# Binder substitutions against a ribosomal protein/NADH dehydrogenase domain-containing protein

Target, from sordariomyceta: MSGKYAFTKALKEVRFLFCQTGEHSAATRSFVARAYPTMKKNNPQTPILLREAAGTLPKVYARYEFGVEKSQSLEGLSDKQIEDTVTTLVKNGA

Starting 92-residue minibinder: MIERVAERIRRALEERGIKVYLTVDRDENGRPIYYLNMENVDPGVVYMIRLERENGRLRARVFFLILDPSKAKSPEERAEEILRIAEDVINQ

Predicted starting complex, target first:
Amino acid sequence: MSGKYAFTKALKEVRFLFCQTGEHSAATRSFVARAYPTMKKNNPQTPILLREAAGTLPKVYARYEFGVEKSQSLEGLSDKQIEDTVTTLVKNGA
Amino acid sequence: MIERVAERIRRALEERGIKVYLTVDRDENGRPIYYLNMENVDPGVVYMIRLERENGRLRARVFFLILDPSKAKSPEERAEEILRIAEDVINQ
Repeated sequence: MSGKYAFTKALKEVRFLFCQTGEHSAATRSFVARAYPTMKKNNPQTPILLREAAGTLPKVYARYEFGVEKSQSLEGLSDKQIEDTVTTLVKNGA
Repeated sequence: MIERVAERIRRALEERGIKVYLTVDRDENGRPIYYLNMENVDPGVVYMIRLERENGRLRARVFFLILDPSKAKSPEERAEEILRIAEDVINQ
């Protein structure tokens, strides 16, 4: 019952940008595939938007209250580093 | 107008029980790209549409991410069905 990926209330949406076939996005695709069901289950009202574009490098965006937006490149990060990066953005606001 | 076409695609998908988030981004030339992110299509798969103007014409592309291979059932065929829905709207 306890919510891994319980999003901060300030978070309005999270977006993942990746390439469907590119090796540079493979870790990001793997993380999203693993985490998306739990994120959605624990935050059913928060859009989790997936944006595919050929040749694009992986990136995560978080949009918060009052028009604040932050983003971080996921290129070259391990699964653990991606998890830590995303967790910081969705739970802590930074 | 691409915004009205994107809205009609969203409505067509919603009529089929699909939850849709319609958002817009811009390419490096400031041209709009519309994304339709879908929920409640199939277990174990997430689908999305990218709609943009290409060479003066509207083009829809459908992508998916498999979340759970044991539950994903013919995502390629479903993506083709989703594309056909979008193309039918574009061609009206």

The site combines a target strand carrying L49, L50, R51 and E52 with a helical face carrying V32, A33, Y36, P37 and K40. The binder covers it with four strands and a loop. Below, residues belong to the binder unless assigned to the target. All structures and changes in binding are predictions, and none has been measured.

## The sheet over the target strand

Step 1, Y21R+M48W+I66V, is predicted to weaken binding relative to the starting design, our initial template. On the first strand, arginine keeps tyrosine's contact with target P47 but loses L49. On the third, tryptophan reaches beyond target L50 to F18 and E52, so a wider footprint need not mean a better design.

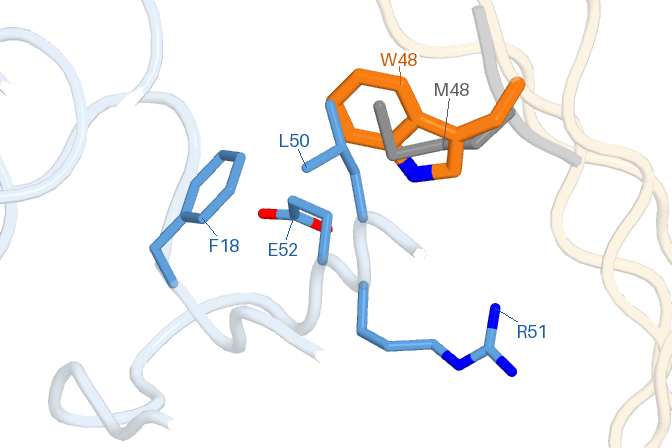
M48W near target F18, L50 and E52, with the old side chain gray, the new one orange and target residues blue. Only one of the repeated predictions is pictured each time, with dashes for its possible hydrogen bonds; the text goes by what most predictions agree on, which may be fewer bonds.

With M48Y+R50V+F63T in step 2, the modelled interaction gets weaker. Y48 adds contact with target E52, but fourth-strand position 63 trades a ring lying against target Q20 and E52 for a hydrogen bond to Q20. That bond may not repay the lost surface.

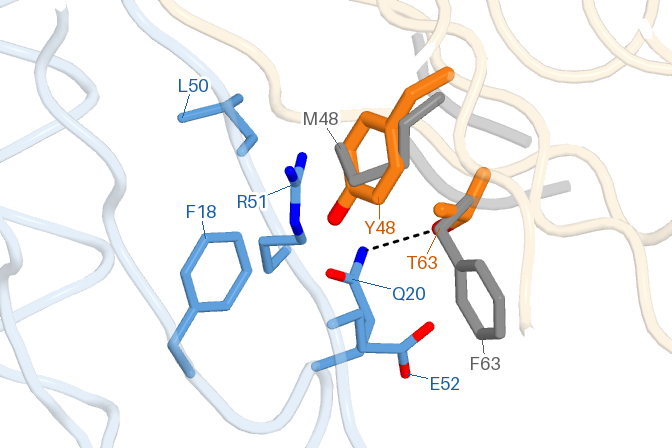
M48Y and F63T near target Q20, L50 and E52.

Step 3, V24E+N37I+M48E, is predicted to destabilize the complex greatly, leaving no reliable pose. Isoleucine cannot reproduce the second-strand asparagine's hydrogen bond to the backbone of target L50. Glutamate at 48 would also put a charge against that leucine, which is probably costly.

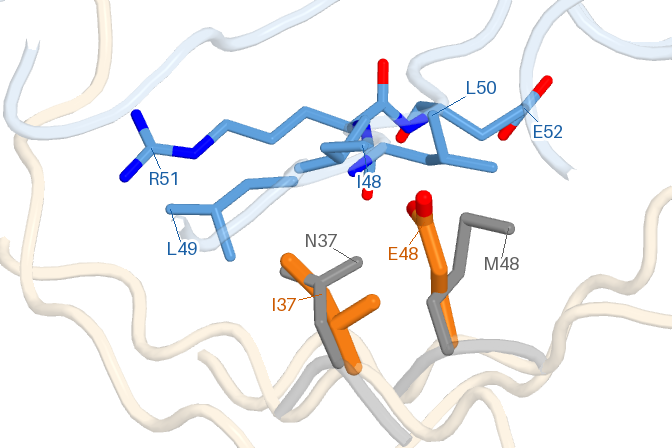
M48E and N37I overlaid on the template's pose, near target L49, L50 and R51.

## The salt bridges and the helical face

In step 4, Y21L+D25L+L65I makes predicted binding far weaker, and the binder cannot be placed with confidence. D25L removes a salt bridge to target R51. L65I moves the branch point of a fourth-strand side chain resting on target V32 and L50, possibly spoiling its fit.

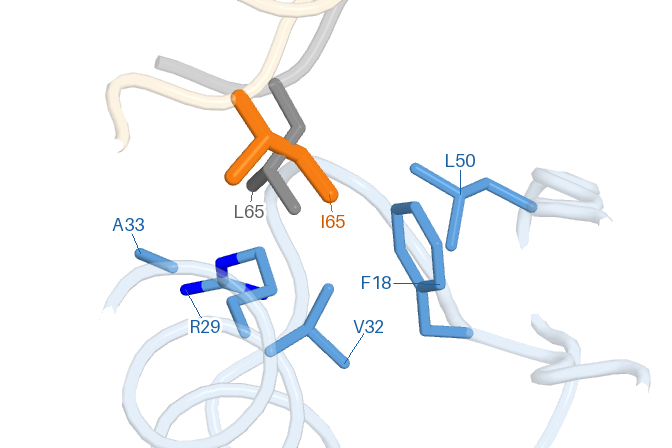
L65I near target V32, A33 and L50.

Step 5, D25V+E39L+L65V, also weakens the modelled interaction sharply, with no dependable pose. The acids that pair with target R51 and K40 both become hydrocarbons while residue 65 shortens. Charge and shape effects cannot be separated here.

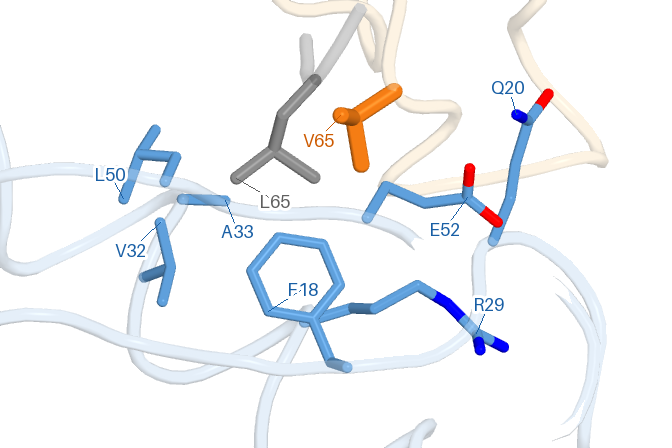
L65V near target V32, A33 and L50.

Step 6, V46L+R61Y+F64Y, is predicted to strengthen binding and becomes the template. Third-strand L46 meets target Y36 and L50 as valine does, perhaps filling the space better. Y61 has no lasting contact and Y64 only grazes target Q20. Elsewhere, E39 gains a hydrogen bond to target Y36, N37 settles against target L50, and R50 reaches target A53. No substitution can be credited alone.

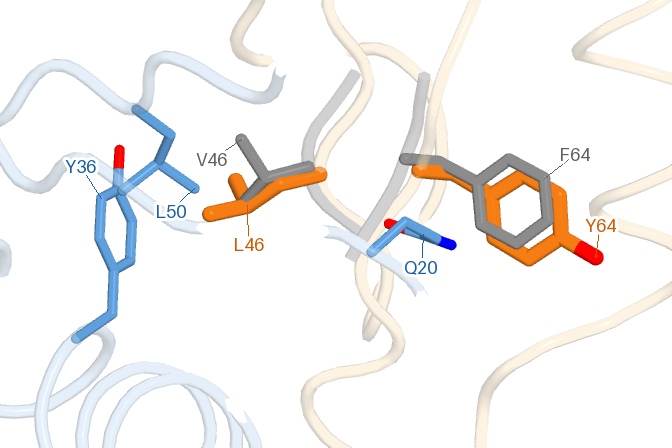
V46L and F64Y near target Q20, Y36 and L50.

After K19R+V24A+L67E in step 7, predicted binding is much weaker. Loop residue L67 covers target A33, Y36 and P37, whereas glutamate retains only P37. This lost coverage may matter, since K19 and V24 hardly reach the target to begin with.

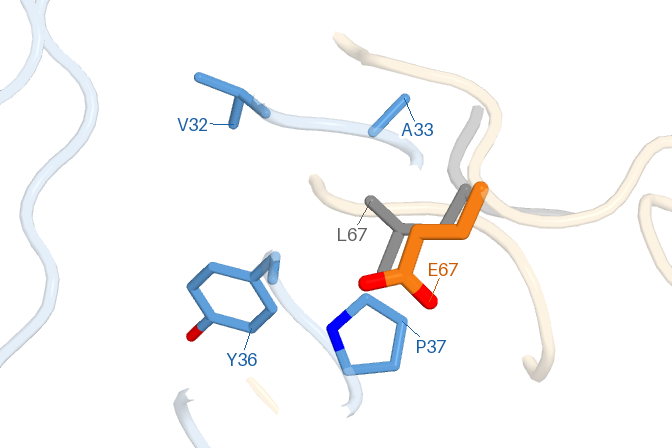
L67E near target A33, Y36 and P37.

Step 8, N37D+L46M+L67D, leaves predicted binding about unchanged, so the template stays. D37 preserves the hydrogen bond to the backbone of target L50. D67 keeps target A33 and P37 while losing Y36, and M46 adds target V32, which may compensate. An acid at 67 is therefore tolerable in some combinations.

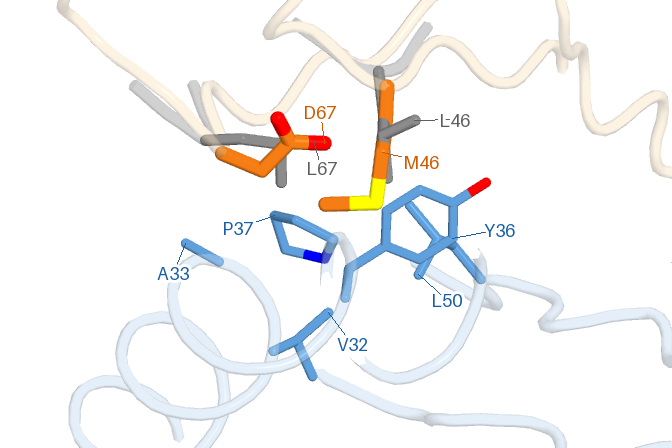
L67D and L46M near target V32, A33, Y36 and P37.

Step 9, Y21W+E39Y+R50W, is predicted to weaken binding severely and yields no trustworthy pose. In the template, Y21 hydrogen-bonds to target K40, E39 engages target Y36 and K40, and R50 bonds to the backbone of target E52. Bulkier rings probably cannot reproduce this polar network.

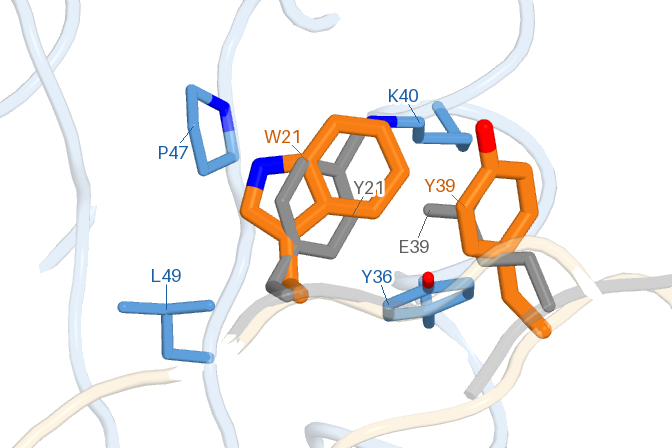
E39Y and Y21W overlaid on the template's pose, near target Y36, K40, P47 and L49.

With Y35M+Y64L+L67F in step 10, the modelled interaction gets weaker. Second-strand M35 still touches target R51, and F67 covers the same helical patch as leucine. The cost may be indirect, as hydrogen bonds from T23 to target R51 and from E39 to target Y36 disappear.

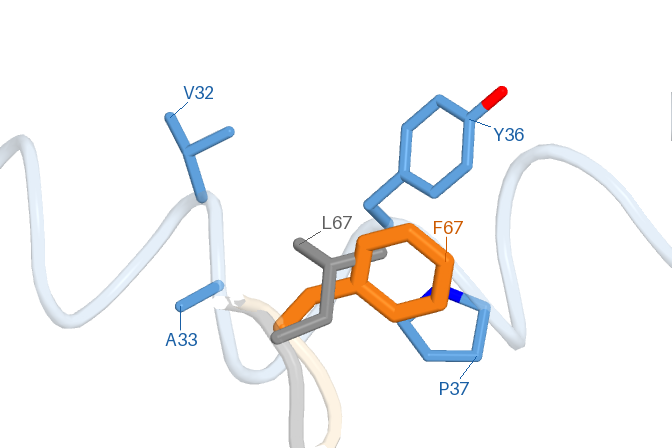
L67F near target A33, Y36 and P37.

Step 11, E39V+L65Q+L67D, is predicted to destabilize the complex greatly, and its placement is uncertain. Valine cannot pair with target K40, and glutamine brings a polar amide to the nonpolar target V32 and A33. These are likelier causes than L67D, which is tolerated in step 8.

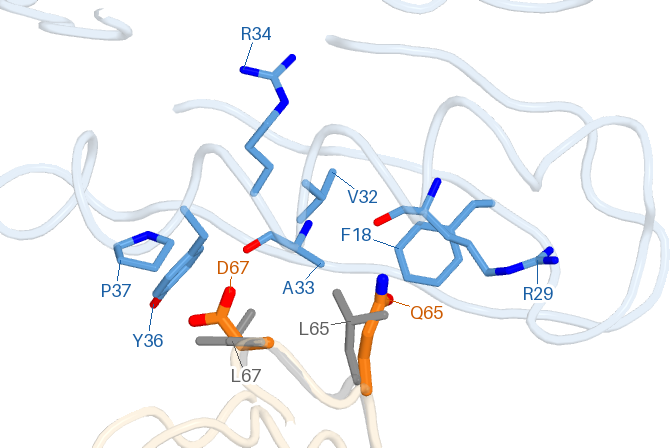
L65Q and L67D overlaid on the template's pose, near target V32, A33, Y36 and P37.

## The binder's middle strands

For V24P+E39A+M48Q in step 12, predicted binding is far weaker, with no credible pose. Alanine removes the bonds from E39 to target Y36 and K40, and glutamine replaces a methionine lying against target E52. Proline, lacking a backbone NH, may also disturb the first strand.

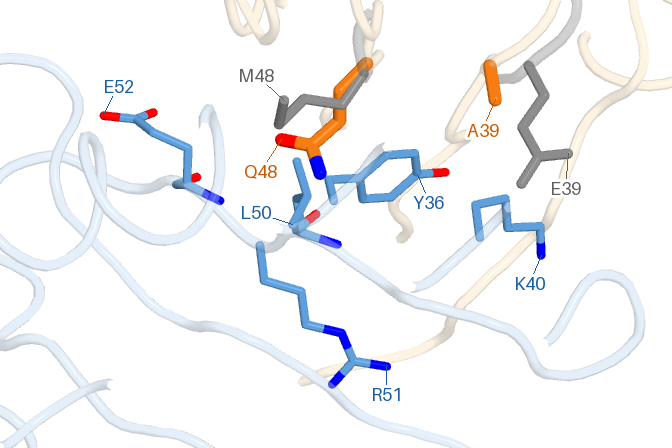
M48Q and E39A overlaid on the template's pose, near target Y36, K40 and E52.

Step 13, I33V+N37Q+Y61R, is predicted to weaken binding. The longer Q37 hydrogen-bonds to target Y36 and the backbone of target I48 and L50, but no longer nestles against target L49 and L50. L46 loses target L50 too, suggesting that extra hydrogen bonds do not replace a close fit. Positions 33 and 61 make no stable contact.

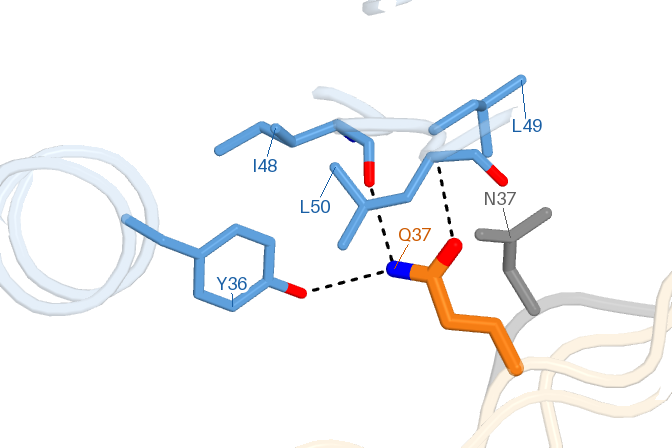
N37Q near target Y36, I48, L49 and L50.

In step 14, L46M+M48Y+F63K makes the modelled interaction much weaker. M46 keeps leucine's partners, and Y48 shifts from target E52 to Q20 and L50. K63 forms no salt bridge with target E52 and only brushes it, so losing the ring there is a plausible cost.

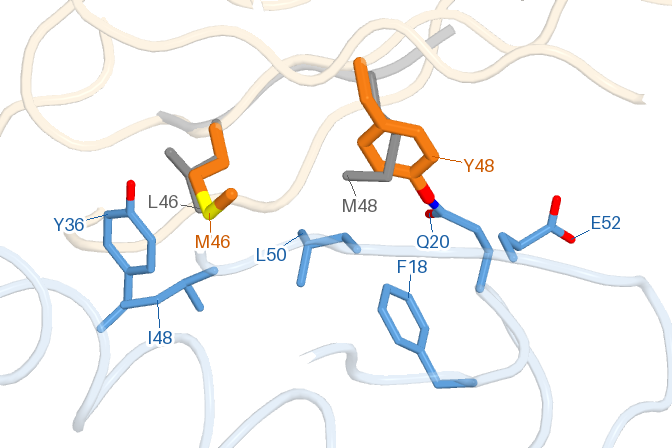
M48Y and L46M near target Q20, Y36, L50 and E52.

Step 15, L46M+R50Q+L65Q, gives far weaker predicted binding and no reliable pose. R50Q shortens a side chain that reaches target E52 and A53, while L65Q again makes a hydrophobic contact polar. Either may matter more than L46M, given step 8.

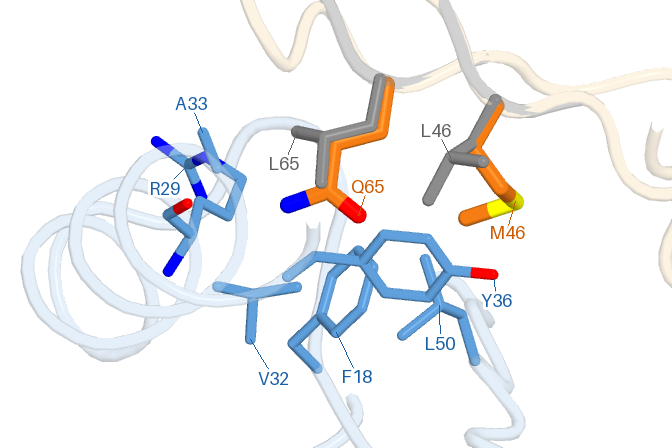
L65Q and L46M overlaid on the template's pose, near target V32, A33, Y36 and L50.

## The first strand and target R51

Step 16, K19I+T23D+N55G, is predicted to stabilize the complex and becomes the template. Threonine's hydrogen bond to target R51 gives way to a salt bridge, and D23 also touches target L49. The same arginine gains a hydrogen bond with the V24 backbone and closer contact with D25. Since I19 and G55 have no persistent contacts, the added acid is the likeliest contributor, though it is not tested alone.

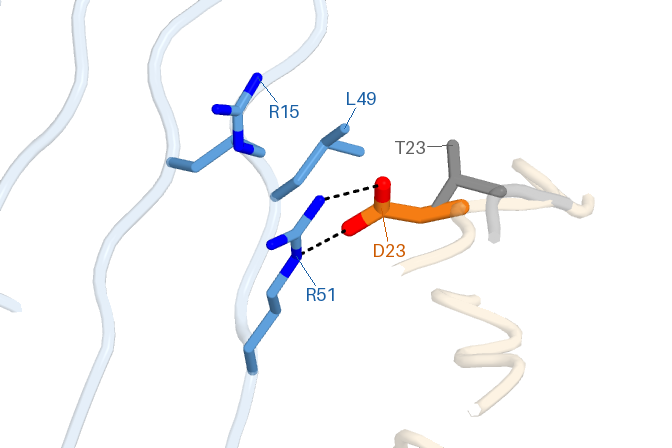
T23D near target R15, L49 and R51.

With V24A+N37S+E39D in step 17, predicted binding is much weaker. Serine bonds to target Y36 instead of the target strand, and the shorter D39 loses target Y36 and K40. The backbone bond from position 24 to target R51 also goes. Reach appears to matter as well as charge.

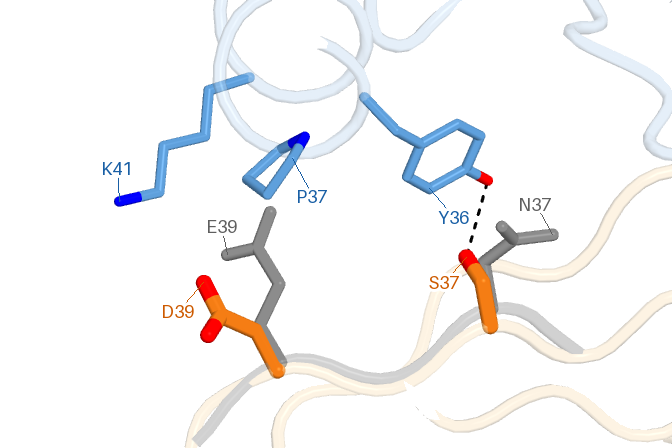
N37S and E39D near target Y36, P37 and K41, with the old binder overlaid on the new pose.

Step 18, Y21I+D25W+F63T, is predicted to weaken binding greatly. I21 loses target P47, and W25 touches target R51 without a salt bridge. T63 keeps target E52 but gives up F18 and Q20. New hydrogen bonds from Y35 and the Y64 backbone apparently do not compensate.

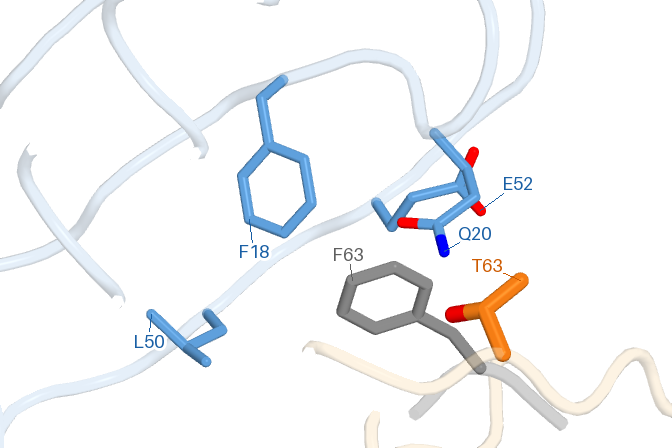
F63T near target F18, Q20 and E52.

## The whole interface

The best design comes from step 16 and carries K19I+T23D+V46L+N55G+R61Y+F64Y. Its interface is confidently modelled, and predicted binding is far stronger than at the start.

Final sequence: MIERVAERIRRALEERGIIVYLDVDRDENGRPIYYLNMENVDPGVLYMIRLEREGGRLRAYVFYLILDPSKAKSPEERAEEILRIAEDVINQ

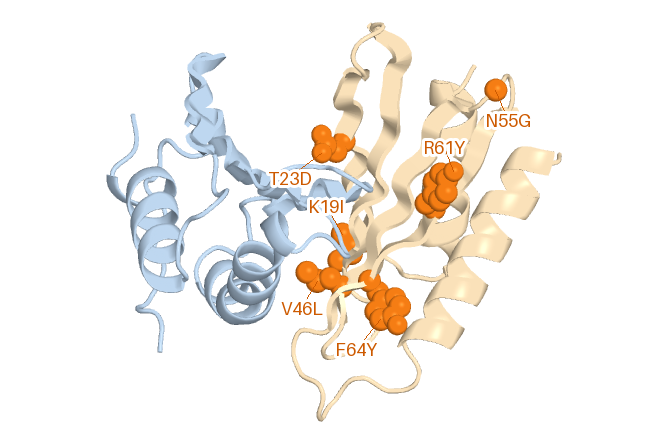
The final complex, with the target pale blue, the binder pale orange and side chains that differ from the start as orange spheres.

Because substitutions come in groups, preferences at single positions are inferences. The predictions favor acids at 23 and 25 beside target R51, and a full-length glutamate at 39 for target Y36 and K40. At 37 they favor asparagine, with aspartate tolerated, to bond with the backbone of target L50. They also favor keeping R50 near target E52 and A53.

For nonpolar contact, they favor Y21 over target P47 and L49, L46 against target Y36, flexible M48 along the target strand, and F63 beside target F18, Q20 and E52. Leucines at 65 and 67 cover the helical face, with 67 appearing more forgiving.

The predictions disfavor removing or shortening the interface acids, placing rings or polar groups at 48, losing the ring at 63, and replacing L65, even with a similar hydrophobic residue.